Designing a nanobody against a TusA family sulfurtransferase

How does a binder hold a surface that is partly greasy, partly charged and partly bare backbone? Nonpolar side chains favor burial, but charges and peptide groups give up water when they are covered and need suitable partners in return. This site, on a sulfurtransferase TusA family protein from a Deltaproteobacteria bacterium, presents all three across its strands, its loops and the edge of a helix.

The target sequence is MSNSSPSSLPPTSWSPGDESLDLTGETCPFTFVRTRIALEALPIGGVLRVIVDHEPAVRNIPRSAREWGQEVLAVTVLAEQRWAIDLVRLVR

The starting binder, a nanobody (VHH) of 114 residues, is DVQLQESGGGLVQAGGSLRLSCAASGSLSSFKLVGWWRQAPGKEREFVARIKSDGSIKLADSVKGRFTISIDSAENTLALQMNRLKPEDTAVYYCFAARLSGYWGQGTQVTVSS

A model of the two together, with the target as the first chain:
């Protein structure tokens, strides 16, 4: 929310802790559909953390996000069958 | 909290070159992604180039073959070498870095005259 730049610039920082999406219990393709909706709600430069427990989503979300023009910052194993996928919105 | 500051912008004739630099208050190696975006008047901010922590580089199709992105680890700066500049490259260029949060610089104006 805050910004340290002039008003004509987008916000200079974003907190991924406030922008997370829990998709545990979801399966493809709904994991990516919901990921896209959430990421589109962020301004360009915004970071979204997505939590999944569906293993195919760990490959499918990153692939689909890159095909869309966004980028994957990290994929982190949180626990057995639980991952965090950190995405950044780079384009509209 | 990270601060990014761009420099190297200015006025240049078409066909010319400029080198942009971005200094960071924290180590650039600590980010998962660093790069450059630009925004022309009346247009949305658009991707130019980025480097990921694994060293992979991506450039927008509109700048491939003309722009080069690099990191100077010794100076802790991100650079954008812009060659064969066109009037269409006129924009404010923003440095961007991300790890758990995304951070933008204040921007530097690049103006390419015909």
């Amino acid at each position: 929310m805050s910004n340290s730049s002039p008003s004509s610039l987008p916000p200079t920082s974003w907190s991924p802790g406030d922008e997370s999406l829990d998709l545990t219990g979801e399966t493809c393709p709904f994991t990516f559909v919901r990921t896209r909706i959430a990421l589109e709600a962020l301004p360009i430069g915004g970071v979204l953390r997505v939590i999944v427990d569906h293993e195919p989503a760990v490959r499918n979300i990153p692939r689909s996000a890159r095909e869309w023009g966004q980028e994957v910052l990290a994929v982190t194993v949180l626990a057995e069958q639980r991952w965090a996928i950190d995405l950044v919105r780079l384009v509209r | 909290d990270v601060q990014l500051q761009e420099s190297g912008g200015g006025l240049v004739q078409a066909g010319g070159s400029l080198r942009l630099s971005c200094a960071a208050s924290g180590s650039l190696s600590s980010f998962k992604l660093v790069g450059w975006w630009r925004q022309a008047p009346g247009k949305e901010r658009e991707f130019v180039a980025r480097i990921k922590s694994d060293g992979s580089i991506k450039l927008a199709d509109s700048v491939k073959g003309r722009f080069t992105i690099s990191i100077d680890s010794a100076e802790n700066t991100l650079a954008l070498q812009m060659n064969r500049l066109k009037p269409e490259d006129t924009a404010v260029y923003y440095c961007f870095a991300a790890r758990l949060s995304g951070y933008w610089g204040q921007g530097t104006q690049v103006t390419v005259s015909s």

Residues are numbered sequentially along each chain, without an antibody numbering scheme. All structures and outcomes here are computed by comparing predicted interfaces, and none is measured. Each mutant is made from, and ranked against, the best design so far, called the incumbent.

1. What happens when K52L replaces a lysine in the binder's CDR2? The mutant ranks about the same. K52 forms a salt bridge with target E71 and a hydrogen bond to the backbone of target V72, but it also lies near the like charge of target R66. Leucine keeps only a nonpolar contact with E71. Relief from repulsion may offset the lost polar bonds. The starting design remains the incumbent.

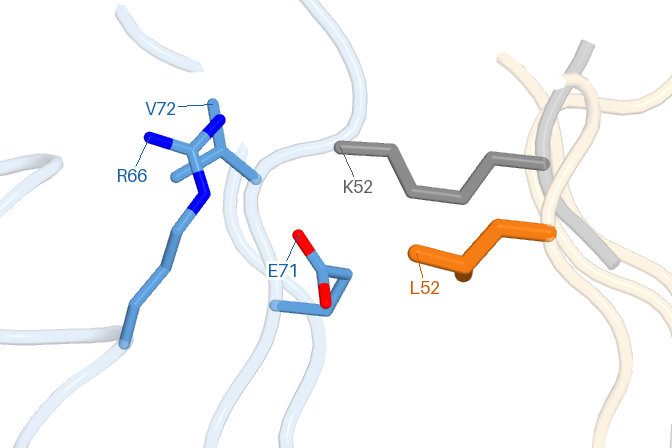
K52L is shown with target R66, E71 and V72, with the old side chain in gray, the new one in orange and target residues in blue. Each close-up shows one of several predicted models, with close polar atoms joined by dashes; some don't hold up in repeat predictions, and the text doesn't count them.

2. How does R99P, in the binder's CDR3, fare? It ranks worse. R99 only grazes target L73, yet with proline the model cannot place the binder reliably. Proline restricts the backbone and removes an amide hydrogen, which could disturb the loop, though the lost arginine may matter just as much. R99 stays.

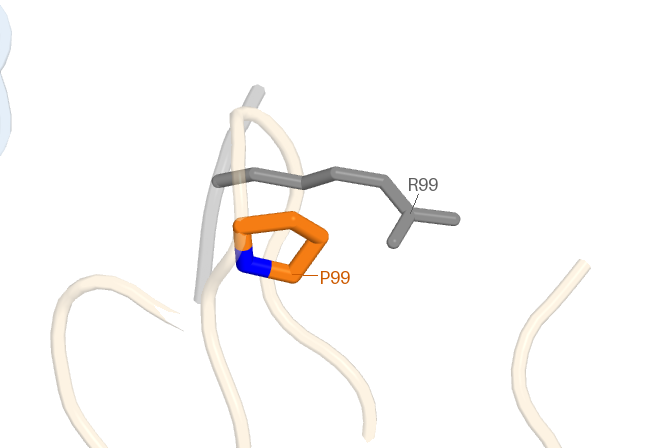
R99P is shown alone, as no target residue is close enough to draw.

3. What does Y103E do further along CDR3? The result is a worse ranking. The binder's tyrosine rests against S13 in the target's N-terminal loop, whereas the glutamate mutant has no dependable binding arrangement. A charge may be a poor replacement for a ring beside this uncharged residue, so Y103 is kept.

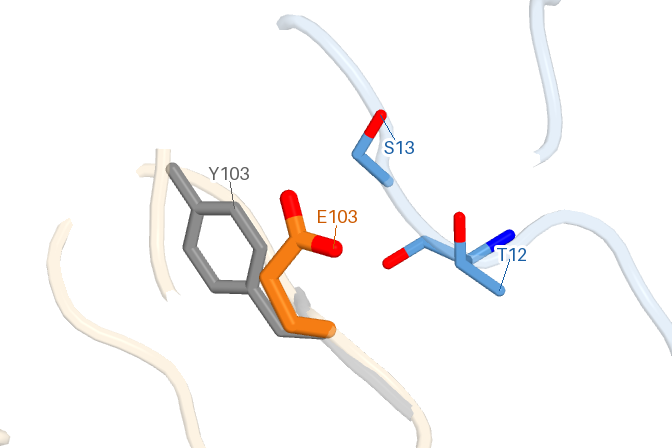
Y103E, laid onto the earlier design's pose, is shown with target T12 and S13.

4. Where does R99I leave the design? It ranks worse than the incumbent and is dropped. The faint contact with target L73 again gives way to an uncertain placement. Isoleucine lacks proline's ring, so that constraint cannot explain both results. Arginine may support the binder's own loop, but the contacts do not reveal its role.

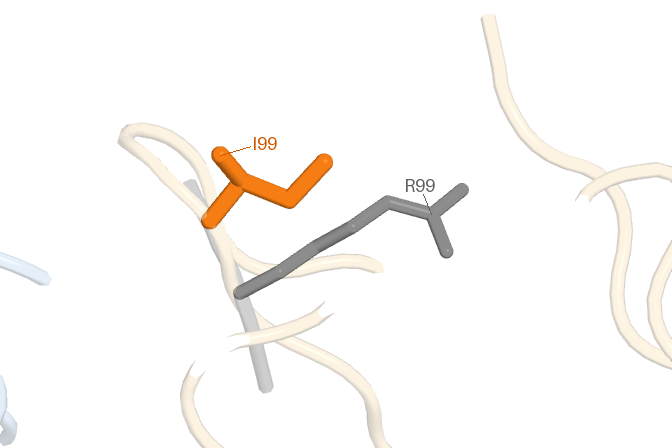
R99I is shown with no target residue near enough to appear.

5. What comes of K32F in the binder's CDR1? This mutant ranks worse. K32 lies against target L73, and lysine's long hydrocarbon stem can make a good nonpolar contact. Phenylalanine might seem a natural partner for leucine, but it leaves the complex poorly defined. Perhaps a rigid ring cannot follow the path of the flexible chain. K32 is retained.

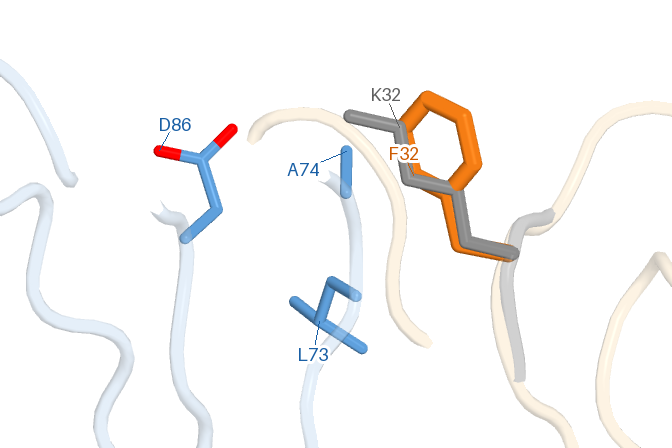
K32F, laid onto the earlier design's pose, is shown with target L73, A74 and D86.

6. How does the design respond to F96D, at the base of CDR3? It ranks far worse. The binder's F96 covers target G45 and V88, a nonpolar patch on the strands, and with aspartate no convincing complex emerges. The likely cost is twofold: the ring's packing disappears, and a carboxylate arrives where nothing compensates for its loss of water. The incumbent stands.

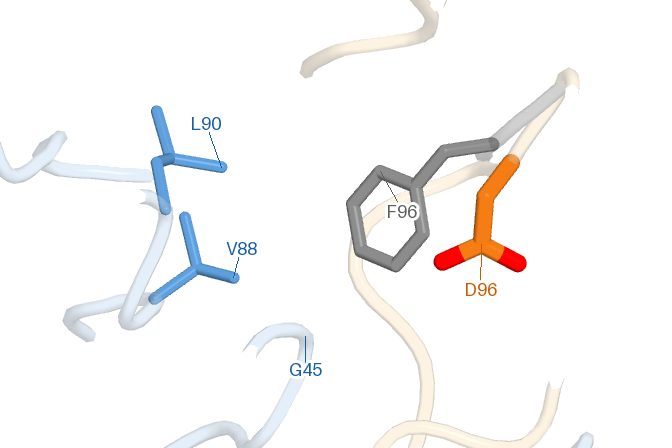
F96D, laid onto the earlier design's pose, is shown with target G45, V88 and L90.

7. What is the effect of R50T in CDR2? The ranking hardly moves. The binder's R50 forms a salt bridge with target E71, while threonine merely brushes target L90. The bridge seems to add little, possibly because water competes for both charges or because binder K52 already pairs with E71. With no gain, R50 stays.

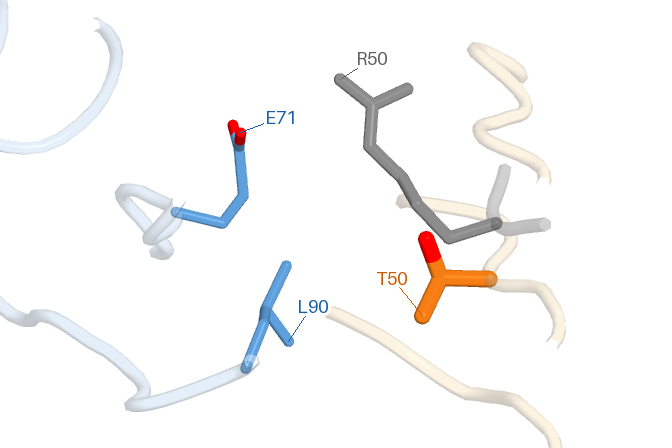
R50T is shown with target E71 and L90.

8. What follows when G102N adds a side chain in CDR3? The mutant ranks worse and is set aside. The binder's G102 makes a backbone-to-backbone hydrogen bond with target W14, so the two chains run close together here. With asparagine, the binder's position becomes doubtful. Its branched amide may be too bulky for the gap.

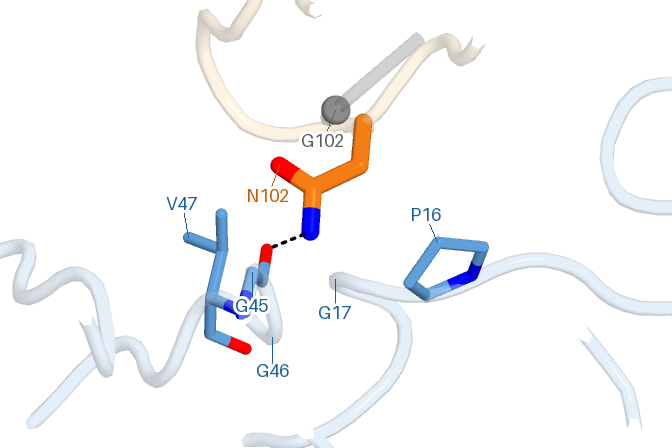
G102N is shown with target P16, G17, G45, G46 and V47.

9. And what if S101G takes a side chain away next door? That ranks worse. The binder's S101 sits lightly against target W14, S15, P16 and V47, and the glycine mutant cannot be placed with confidence. Glycine removes a hydroxyl and frees the backbone, either of which could unsettle this part of CDR3. Serine remains.

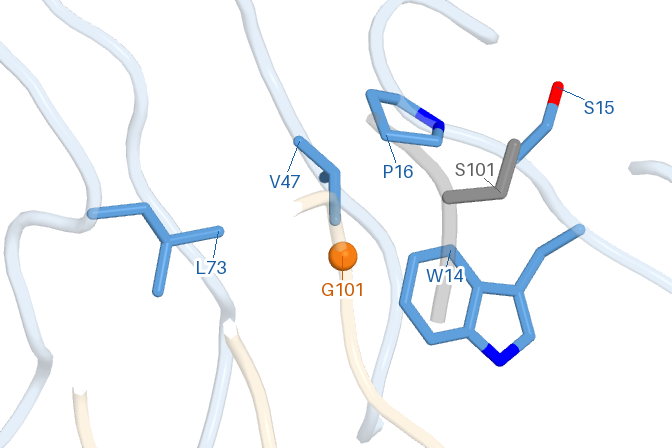
S101G is shown with target W14, S15, P16, V47 and L73.

10. How does L100K, also in CDR3, compare? It ranks level with the incumbent. The binder's leucine leans on target P16, while lysine just skims target S15. Since losing the proline contact costs little, this position is probably exposed enough for a charge to stay in water. The substitution is not adopted.

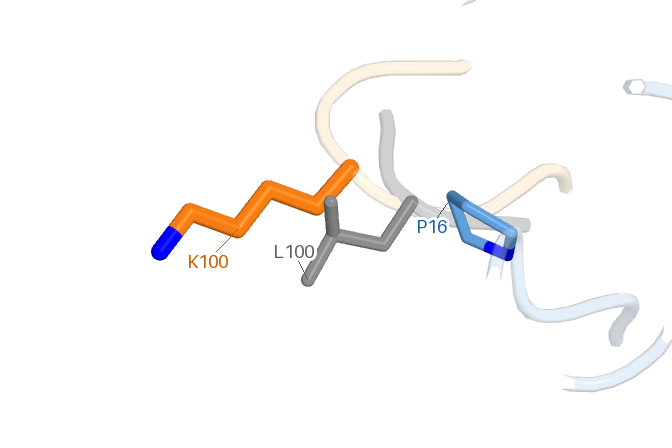
L100K is shown with target P16.

11. What does K52R bring to CDR2? It brings a worse ranking. Lysine bonds to target E71 and V72, but with arginine the predicted arrangement is unreliable. The larger charged group may fit poorly or come too near target R66. That reading agrees with the tolerance of uncharged leucine here. K52 is kept.

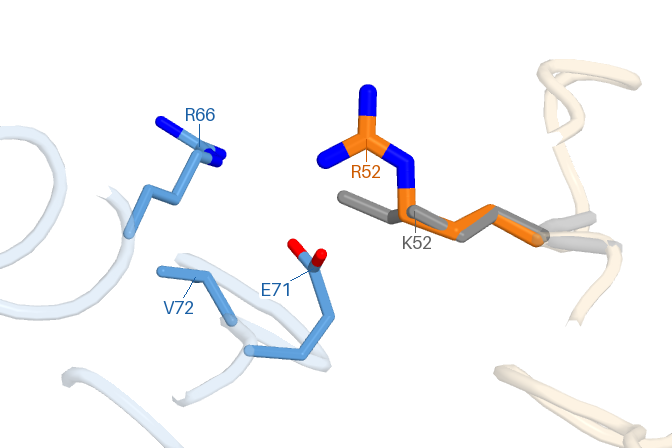
K52R, laid onto the earlier design's pose, is shown with target R66, E71 and V72.

12. How do the CDR3 substitutions R99V/S101G behave together? The pair ranks worse. The original residues make only slight contacts, R99 with target L73 and S101 with the target's W14 to P16 stretch and V47, and the mutant has no well-supported placement. S101G already ranks worse alone, so valine's share cannot be judged. Neither is carried forward.

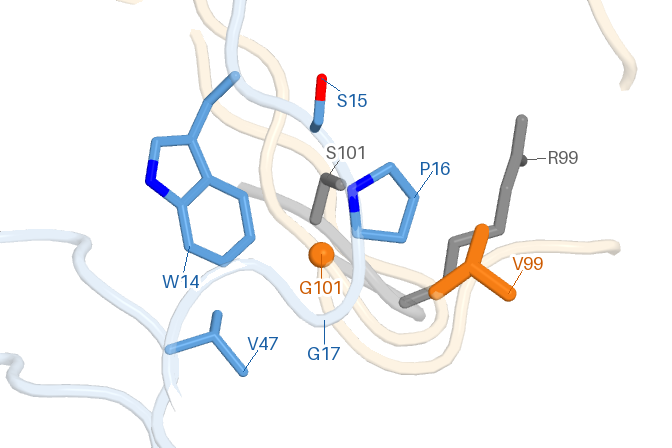
R99V/S101G is shown with target W14, S15, P16, G17 and V47.

13. What about L100W/Y103N, in the same loop? The ranking is essentially unchanged. Tryptophan trades leucine's contact with target P16 for glancing ones with target S15, G17, D18 and V47, and asparagine reaches target S13 only weakly. Both substitutions may be neutral, or they may cancel. The starting design is still the incumbent.

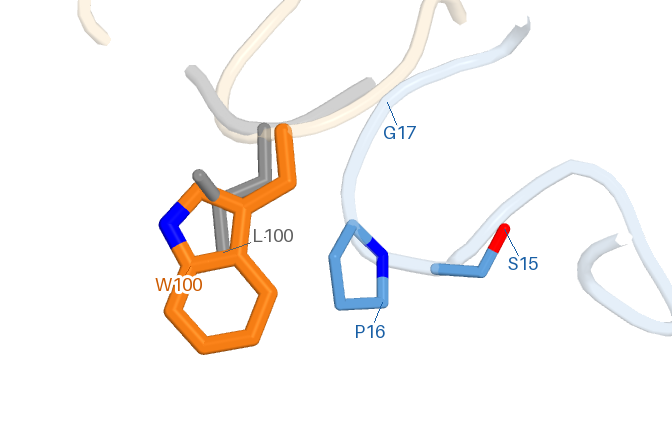
L100W is shown with target S15, P16 and G17.

14. What happens when L33V shortens a side chain in CDR1? The mutant ranks better and becomes the incumbent. L33 lies against target E71 and L73, but the binder shifts and V33 meets target L90 instead. Binder F47 gains contact with target V91, and binder F96 with L90, while the salt bridge from binder R50 to E71 is lost. The smaller residue seems to allow closer nonpolar packing, at the price of a bridge that R50T already suggests is dispensable.

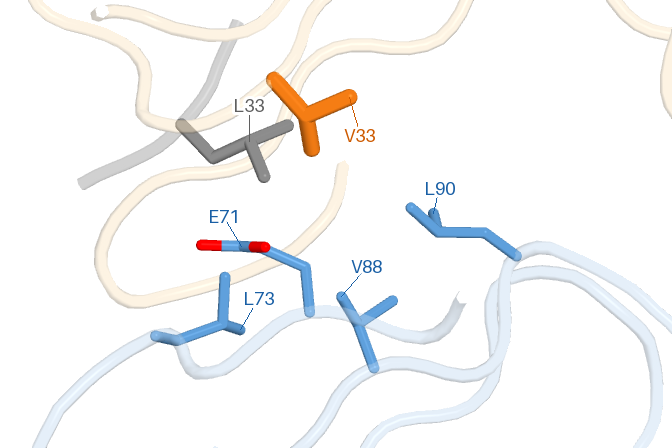
L33V is shown with target E71, L73, V88 and L90.

15. How does G102S in CDR3 fare on this background? It ranks far better. The binder's serine keeps the backbone hydrogen bond with target W14 and adds a bond to the backbone of target G45, although binder F96 loses its contact with target V88. Serine is probably small enough to fit where asparagine does not, and it links the target's loop to a neighboring strand. L33V/G102S is the new incumbent.

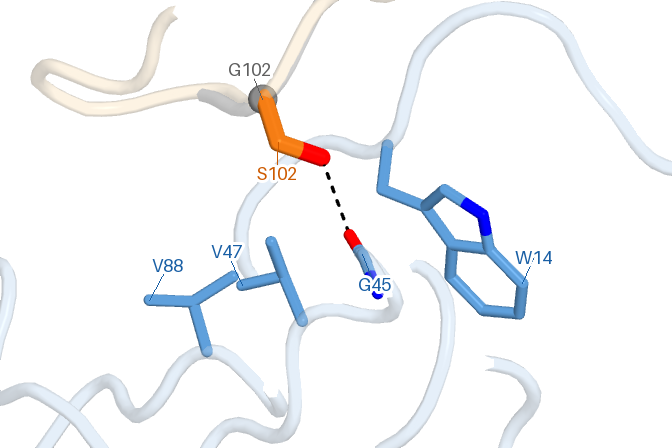
G102S is shown with target W14, G45, V47 and V88.

16. What does Y103R make of its place in CDR3? This mutant ranks worse, and tyrosine stays. Both side chains lie against target S13, so the contacts do not explain the difference. With glutamate also ranking worse, and asparagine tolerated in a pair, the position may disfavor charge of either sign.

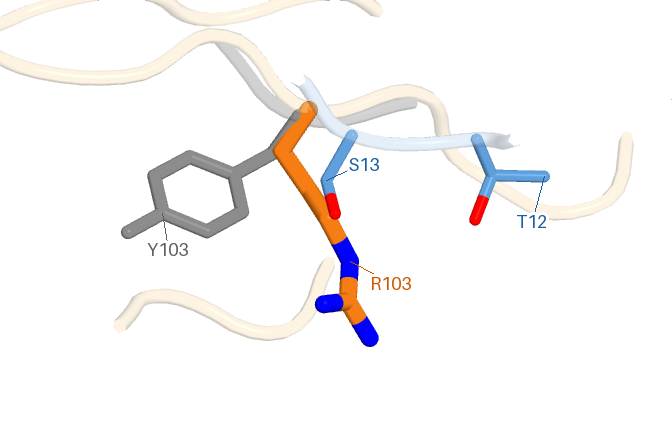
Y103R is shown with target T12 and S13.

17. Where does the CDR3 pair F96L/L100F land? It ranks better and takes over as the incumbent. Binder L96 touches target G45 and L90 more lightly than phenylalanine does. Binder F100 grazes target P16 and L73 much as leucine does, but no longer reaches target A74. These contacts do not account for the gain, and neither substitution can be credited alone. Unlike aspartate, leucine does keep position 96 nonpolar.

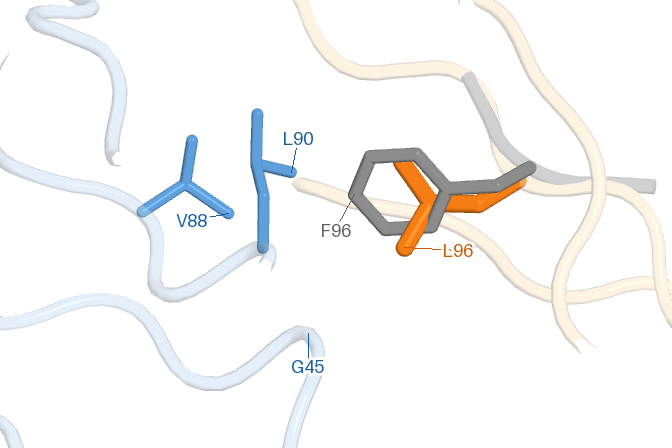
F96L is shown with target G45, V88 and L90.

The best design overall carries L33V/F96L/L100F/G102S. It ranks far better than the start, and its interface is predicted with confidence.

Its sequence is DVQLQESGGGLVQAGGSLRLSCAASGSLSSFKVVGWWRQAPGKEREFVARIKSDGSIKLADSVKGRFTISIDSAENTLALQMNRLKPEDTAVYYCLAARFSSYWGQGTQVTVSS

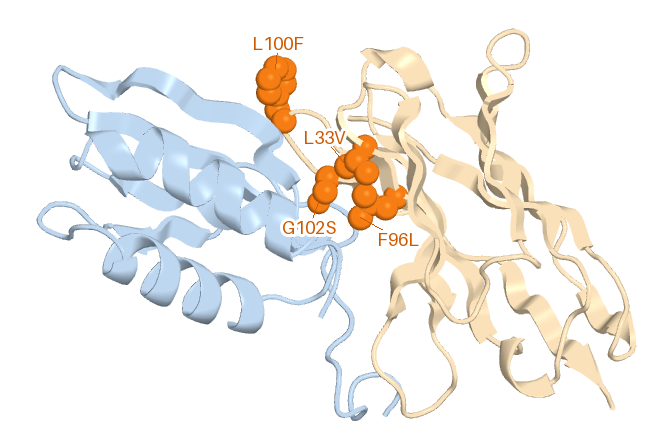
The whole final complex is shown with the target in pale blue, the binder in pale orange and the side chains that differ from the start as orange spheres.

What does this target want from a binder? The predictions favor nonpolar cover for target I44, L90 and V91, supplied by binder V33 and the framework residues W37, F47 and W104, with W37 also bonding to the backbone of L90. Along the target's N-terminal loop they favor small hydrogen-bonding residues. In the final model, binder S101 bonds to target W14 and S15, and S102 to the backbones of W14 and G45. Beside them, binder Y103 rests on target S13, and W104 forms a backbone bond with target T12.

The predictions also favor keeping binder K32 against target L73, retaining R99, and leaving position 96 nonpolar. Binder K52 still pairs with target E71, though either salt bridge to that residue can be given up singly with little effect, and position 100 accepts varied side chains. They disfavor an acid at binder position 96, charge at 103, asparagine at 102, glycine at 101, phenylalanine at 32, and arginine at 52, close to the target's own R66.